# Side chains at the interface of a TEX30 minibinder

The surface this binder covers on mouse Testis-expressed protein 30 (TEX30) is built mostly from loops, with a few helical residues and a little of one strand. It mixes small, polar and charged residues with hydrophobic patches. The binder is a 63-residue miniprotein that meets it with two helices.

Target sequence: MSHTEVKLKIPFGNKLLDAVCLVPNKNIAYGIILTHGASGDMNLPHLMSLASHLASHGFFCLRFTCKGLNIVHRIKAYKAVLNYLKTSGEYKLAGVFLGGRSMGSRAAASVMCHTEPDDADDFVRGLICISYPLHHPKQQHKLRDEDLFRIKDPVLFVSGSADEMCEKNLLEKVAQKMQAPSKIHWIEKANHSMAVKGRSTNDVFKEINTQILFWIQEITEMDKK

Starting binder: SKEEAARTALGFYLGAIRDYQAFLRFLRENGVGDPPEDAFVDYEMLVFIRQTRINFLEAVAAL

Computed backbone of the complex, before any changes:
């Protein structure tokens, strides 16, 4: 076993957020926070697969569930999870990446924009957006990109080229205008759920997880000097 | 097991339906009624119901 699974409850107002940490058995320097979209929970197969993959490579991984339908509520819950890790002291994390799929990635992006505006705070190291929901398929002129333009830390987008909620050309234009360093990895013919006709679920997960791991390693290797 | 995988897939499918029903109830309680045609959260939730149904039916077919 390259890591240990720890189930916990994170205080959030008068409620508790369900969370699971995968804790590497080796020295830990960086972590990743992951959450689900408008529906589902922290045990979505891809979130579990990604967390296991990152933990096997020495990264602390926290997944959490927030069943709120209001994006403001989701952002507040995400902030509570981030603050828990920042103040815990138990794992001595040098920094974390924020991430999620779909609505969860929107919440993560907003957290990066709505935390303290002190640029000297190096704890949050980057953002990972899986299937970022840039627009409604019937309203491609109304982009959900305002928060993206305020982010200064690196951003990785992993999106399906057939995702009806994220047109390829539109996301590429947004990324070109972002002040943050950004990278887009397109999963060819994948829809919003990362399903590809003719490819197994595990095959698609392996491609996504490999790209995310590589990107995180590039950023964290710069710190080892 | 294949049976456990099918039960898990059913759980996500039924959970997706329950979450959508909660969303519709939330809209009604706040005086909105039915979702607007261009409701962003509505579309994401319906896509998730569709995909979890597909995943469940595929898991059943593999038994």

All structures and binding effects described here come from a structure prediction model, not from experiments. Each variant is compared with the parent sequence, meaning the best design so far, and swaps always refer to the binder.

## Helix 2 and the target's loops

What does D38L+F40W+F48D do to the starting binder? The variant is expected to be a weaker binder and is set aside. L38 gives up the aspartate's contact with target Q139, and W40 reaches target R106 but leaves H135 and H136. D48 exchanges packing against target S39, G40 and L44 for a hydrogen bond to S39 and a salt bridge with R101. Any of these helix 2 swaps could be responsible.

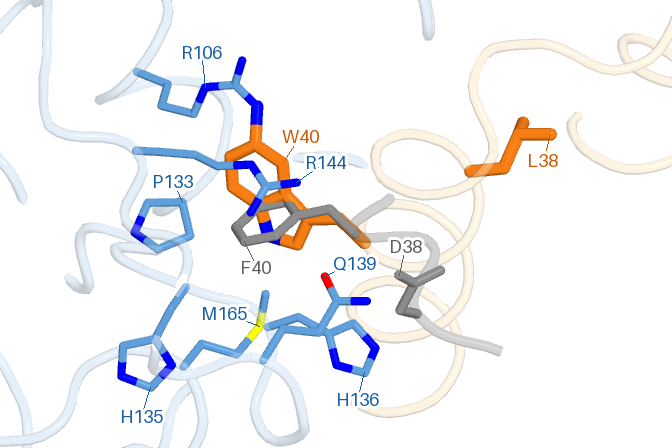
F40W and D38L near target R106, H135, H136 and Q139, with old side chains gray, new ones orange and target residues blue. Throughout, dashed lines are the polar contacts of just the one model drawn; the text counts only contacts that most of the models share.

And D38Y by itself? This is a better predicted binder, and it becomes the parent sequence. The tyrosine loses target Q139 and only grazes L69. Elsewhere, binder F26 settles against L69 and binder D19 gains a hydrogen bond to the backbone of target G40. The benefit may come from a shift in how the binder sits, since the ring itself touches so little.

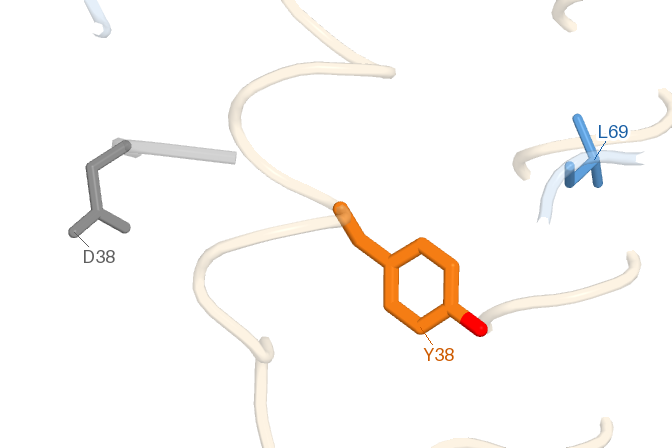
D38Y beside target L69, with the old binder overlaid on the new pose.

How does F23G+Y38V+V41Y fare? The modelled interface deteriorates sharply. In helix 1, glycine removes the ring that lay against target L69, and it is also a poor helix former. V38 finds no lasting partner. Y41 reaches target L69, M103 and R106, filling space the valine hardly used, while binder Y43 loses its hold on target E164 and M165. Lost packing and added bulk are both plausible causes.

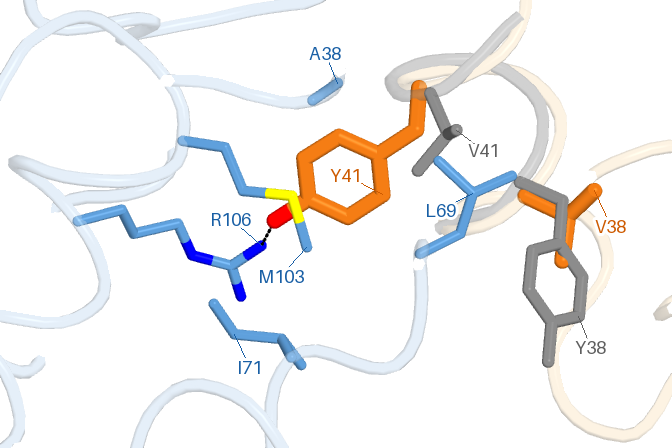
V41Y and Y38V with target L69, M103 and R106.

## Around target S102 and R144

What follows from F12M+A39Y+E44Y? The set is predicted to destabilize the complex severely. M12 keeps most of the phenylalanine's contacts, and Y39 leans on target H136. Binder E44 had hydrogen bonds to target S102 and the backbone of target A38. Y44 packs widely and bonds to target R101 but loses both, suggesting that a ring cannot stand in for the carboxylate, although that swap is not isolated.

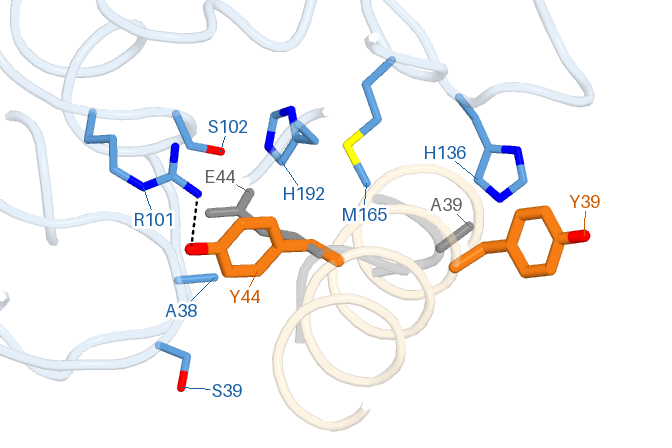
E44Y and A39Y with target A38, R101, S102 and H136.

Where does F26K+F40W+V41I leave the design? Predicted binding is about the same, so the parent sequence stays. K26 abandons target L69, but I41 and binder V32 and M45 now pack against that leucine, which may compensate. W40 holds on to target H136 and R144 while losing H135 and M165.

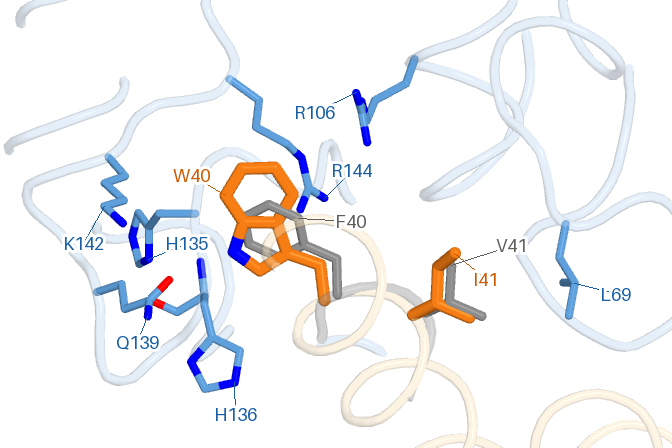
F40W and V41I with target L69, H136 and R144.

What is the effect of F40D+V41L+E44Q? It gives a far poorer predicted binder. The model cannot place it reliably, so its contacts are unknown. Aspartate removes the ring that rested against target H135, H136, R144 and M165, and leucine enlarges a barely engaged valine. Glutamine keeps the reach of binder E44 without its charge, which may matter for the bonds to target A38 and S102.

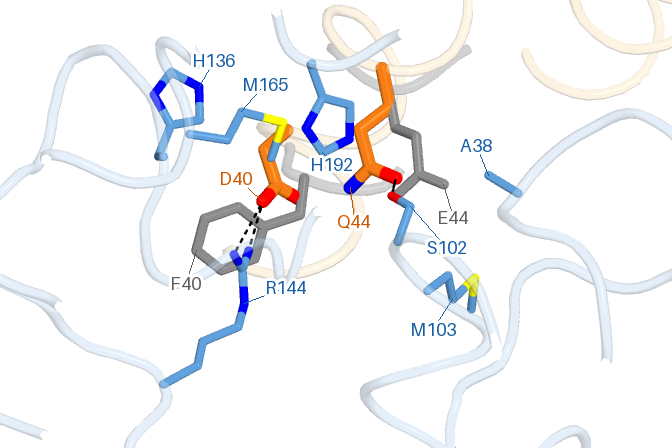
E44Q and F40D with target A38, S102, R144 and M165.

What does F40W do alone? Expected binding is essentially unchanged, and the swap is not kept. The larger ring adds target M103, R106 and P133 and drops H135, while binder F23 slips off target L69. Touching more of the target does not necessarily make a better design.

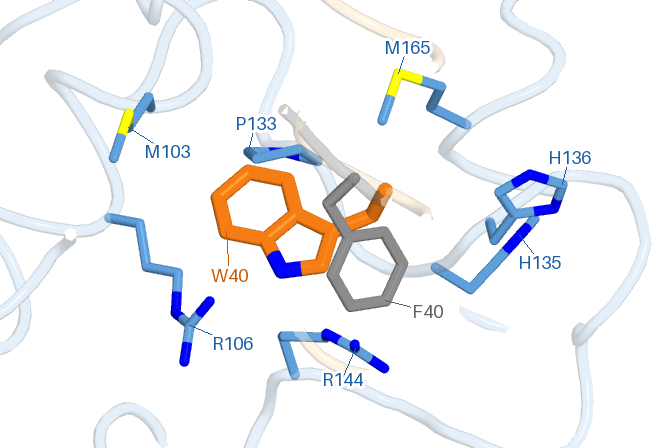
F40W among target M103, R106, P133, H136, R144 and M165.

How does A16Y+F23I+E44L compare? It is expected to be a much weaker binder, with no dependable bound arrangement. In helix 1, tyrosine replaces an alanine that just brushed target S39, and isoleucine replaces a ring on target L69. In helix 2, leucine's side chain cannot accept the hydrogen bonds that glutamate took from target A38 and S102, a likely contributor.

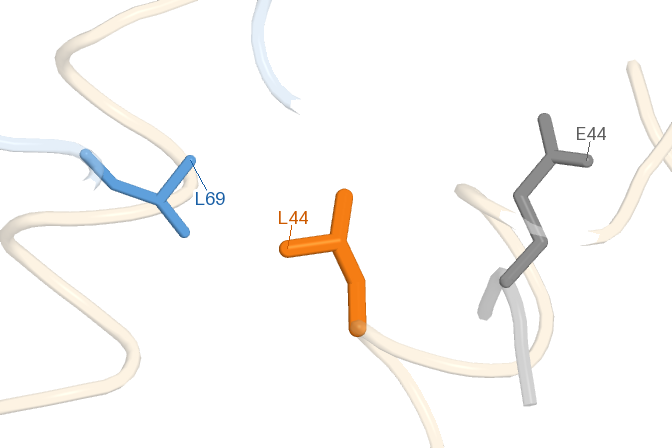
E44L with target L69, the old binder superimposed on the new pose.

What happens with A39V+F40E+V41I? The modelled interface deteriorates. V39 and I41 make firmer contact with target H136 and M103, respectively. E40 forms salt bridges with target R106 and R144 but lacks the ring's packing on H135 and H136, and binder F23 loses target L69. The new charge pairs may not repay the cost of drawing a carboxylate out of water, though the other swaps could share the blame.

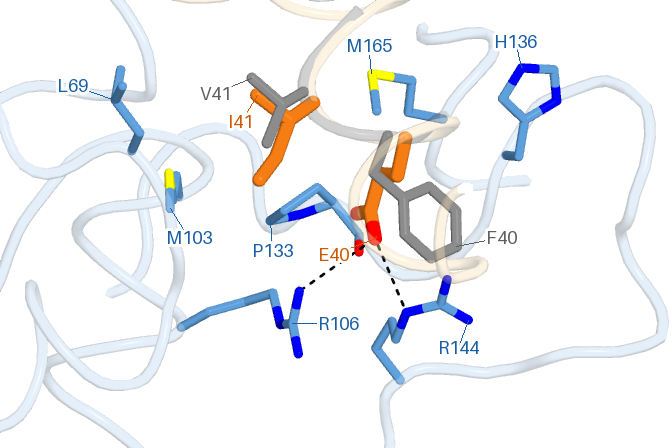
F40E and V41I with target M103, R106, R144 and M165.

## The stretch facing target R101 and E164

What comes of V47L+F48D+L57E? These swaps are predicted to stabilize the complex, and all enter the parent sequence. L47 packs against target M165 and H192, where valine made only glancing contact. D48 trades aromatic packing for a hydrogen bond to target S39 and a salt bridge with R101, an arginine that binder E44 now pairs with too. E57 has no steady partner.

Matching the arginine's charge and filling the space at binder position 47 probably both help. D48 made the same bonds in the poorer D38L+F40W+F48D variant, so they do not guarantee a gain.

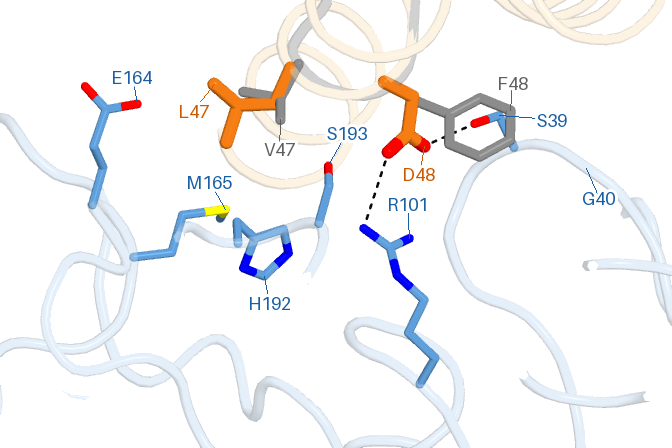
F48D and V47L with target S39, R101, M165 and H192.

How does the design respond to V41W+Y43K+Q51T? It becomes a far poorer predicted binder that the model cannot dock with confidence. In the parent sequence, V41 touches target M103, Y43 lies along target H136, P137 and M165 and bonds to E164, and Q51 bonds to target N191. Tryptophan adds bulk, lysine replaces a ring with a charge, and threonine shortens a polar arm. Any of them might disturb the fit.

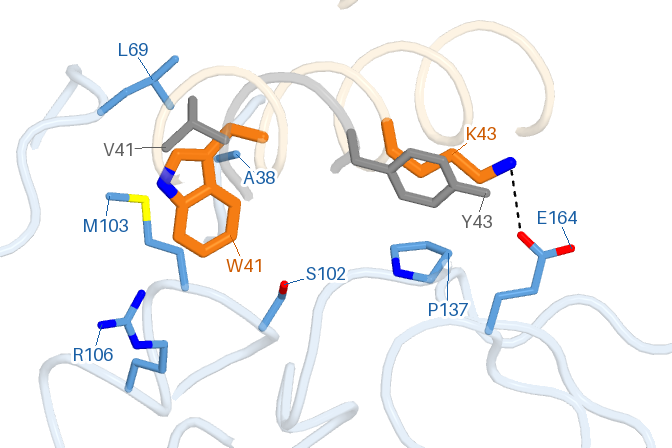
V41W and Y43K with target M103, P137 and E164.

What about Y38W+V41W+Y43K? This too is predicted to destabilize the complex greatly, and its placement is again uncertain. Binder Q51 is intact here, and Y38 had only skimmed target L69 and N70. Suspicion therefore falls on the shared pair: W41 may crowd the area around target M103, or K43 may be unwelcome despite the nearby target E164.

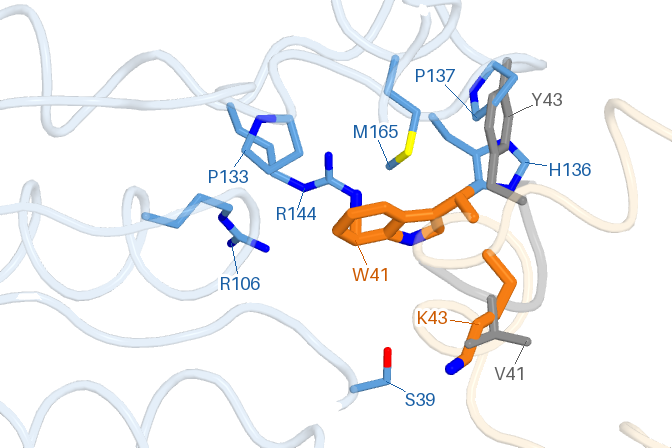
V41W and Y43K with target H136, P137 and M165, the old binder overlaid on the new pose.

What does Y38A+A39E+Y43A bring? The modelled interface improves slightly, making this the new parent sequence. Alanine at binder position 38 has no lasting contact, so the tyrosine there appears dispensable. E39 reaches further than alanine and hydrogen-bonds to target Q139. A43 still touches target H136 and P137 but gives up E164 and M165, while binder F40 gains target R106 and P133. Smaller neighbours may let that ring settle in, but no single swap can be credited.

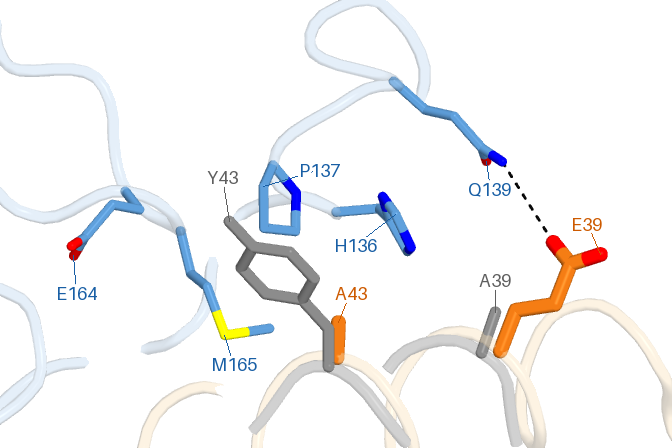
Y43A and A39E with target H136, P137, Q139 and E164.

## Along helix 2, from target R106 to N191

How does E37Q+F40Y+E44N turn out? The variant is expected to be a far weaker binder, and no reliable pose emerges. Q37 removes the charge that paired with target R106 and R144, and Y40 adds a hydroxyl to a closely surrounded ring. N44 is shorter than glutamate and neutral, so it probably cannot maintain the network with target A38, R101, S102 and M103.

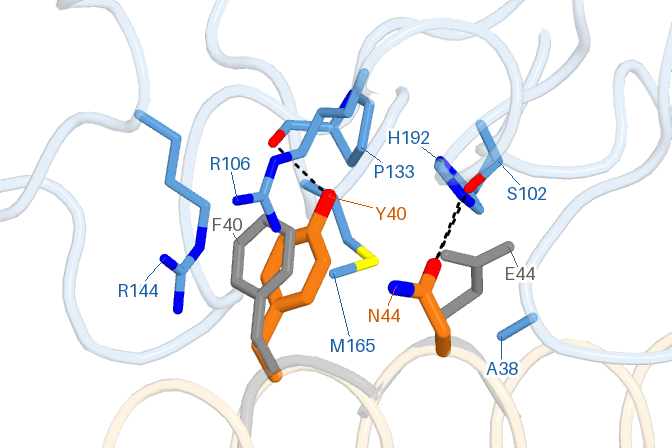
F40Y and E44N with target A38, S102, R106 and R144.

What difference does Q51N make? The result is a poorer predicted binder. Asparagine, one methylene shorter, keeps a hydrogen bond to target N191 and adds one to S193, but no longer reaches A195. Further off, binder F26 loses target L69 and binder E39 loses its bond to target Q139. The shorter side chain may satisfy its partners only by shifting the binder.

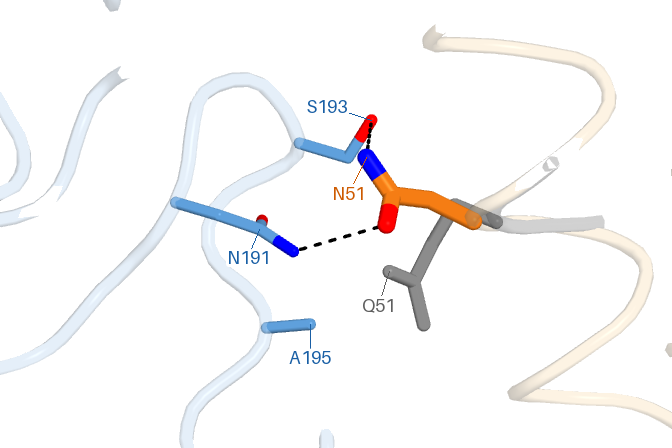
Q51N with target N191, S193 and A195.

And E44Y+M45Q+D48S? The modelled interface deteriorates badly, leaving no trustworthy contacts to read. The swaps remove both carboxylates that paired with target R101, and put a polar amide where methionine rested against target A38. Losing that acidic pair is a reasonable explanation, though not a demonstrated one.

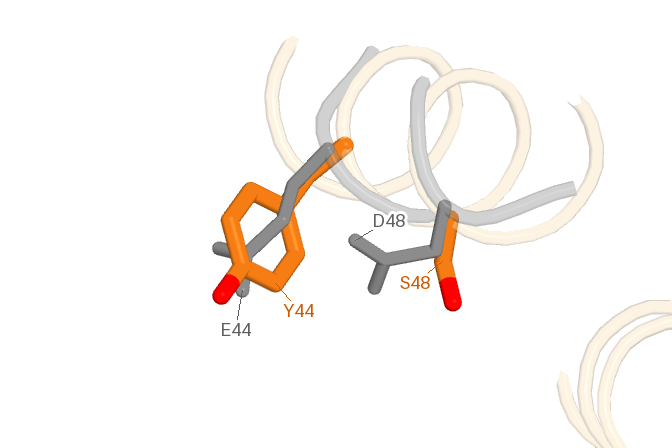
E44Y and D48S, with the old binder superimposed on the new pose.

Where does D34N+F40A+A43Y rank? Its predicted binding is about level with the parent sequence, which is retained. Binder position 34, in a loop, has no steady target contact either way. A40 surrenders nearly all the ring's packing, and binder E37 loses its salt bridge with target R144. Y43 regains target M165 and the hydrogen bond to E164, perhaps offsetting those losses.

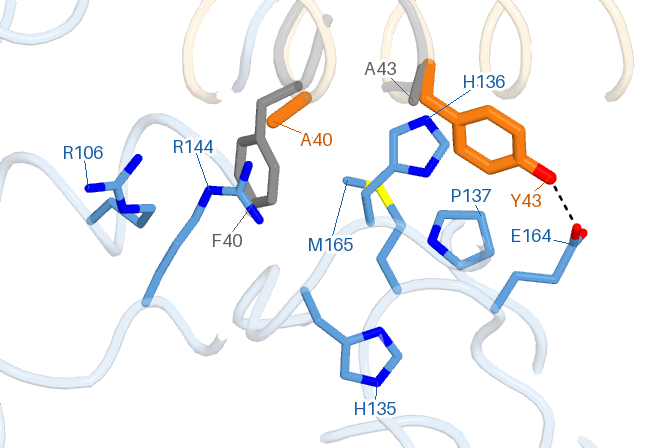
F40A and A43Y with target H136, R144, E164 and M165.

What results from F40N+V41L+A43I? Expected binding hardly changes, and the swaps are not adopted. N40 replaces broad packing with a hydrogen bond and contact to target R144, which loses its bonds to binder P36 and E37. L41 adds target L69, and I43 adds target M165. These larger aliphatic neighbours may make up for the missing ring.

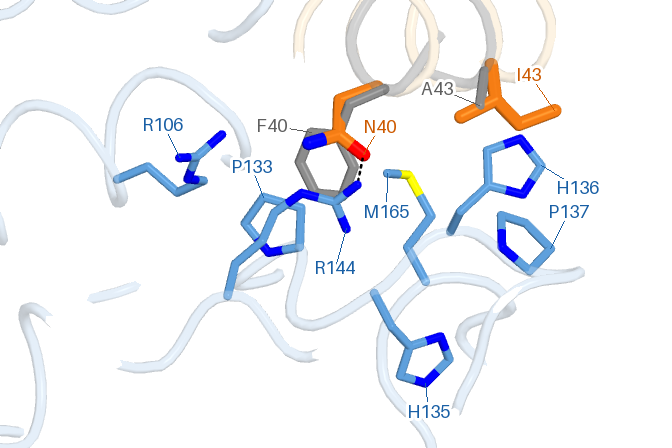
F40N and A43I with target H136, P137, R144 and M165.

## The interface as a whole

The best design is the Y38A+A39E+Y43A variant, which inherits V47L+F48D+L57E. It is a far better predicted binder than the start, and its interface is modelled with confidence.

Final binder: SKEEAARTALGFYLGAIRDYQAFLRFLRENGVGDPPEAEFVDAEMLLDIRQTRINFEEAVAAL

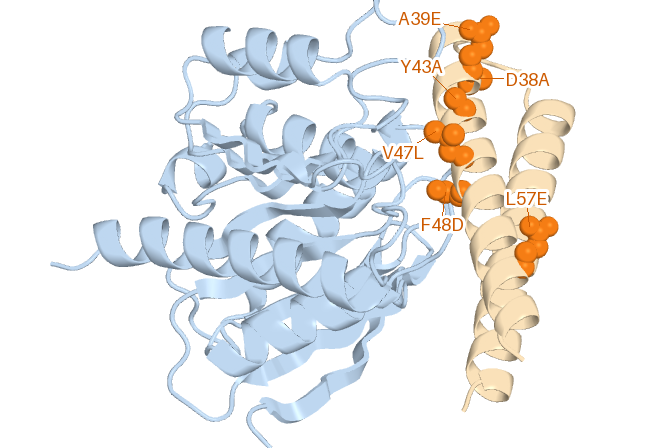
The whole final complex, with the target pale blue, the binder pale orange and side chains that differ from the start as orange spheres.

The predictions favor an acidic centre on binder helix 2. E44 bonds to target S102 and the backbones of target A38 and M103, and joins binder D48 in pairing with target R101. Every variant replacing E44 ranks far lower, although each carries other swaps too. Nearby, the favored design has leucine at 47 against target M165 and H192, and glutamine at 51, which outranks asparagine beside target N191.

Toward the start of that helix, binder E37 pairs with target R106 and R144, and binder E39 bonds to target Q139. Binder position 40 is fairly tolerant: phenylalanine and tryptophan rank alike, and small neutral residues hold level when accompanied by a larger side chain at 43. Position 41 suits a modest aliphatic residue. On helix 1, D19 pairs with target K67, while binder F23 and F26 cover target L69.

The predictions argue most strongly against replacing binder E44. With less certainty, because the swaps come in combinations, they also disfavor an aromatic residue at 41, an acid at 40 and lysine at 43.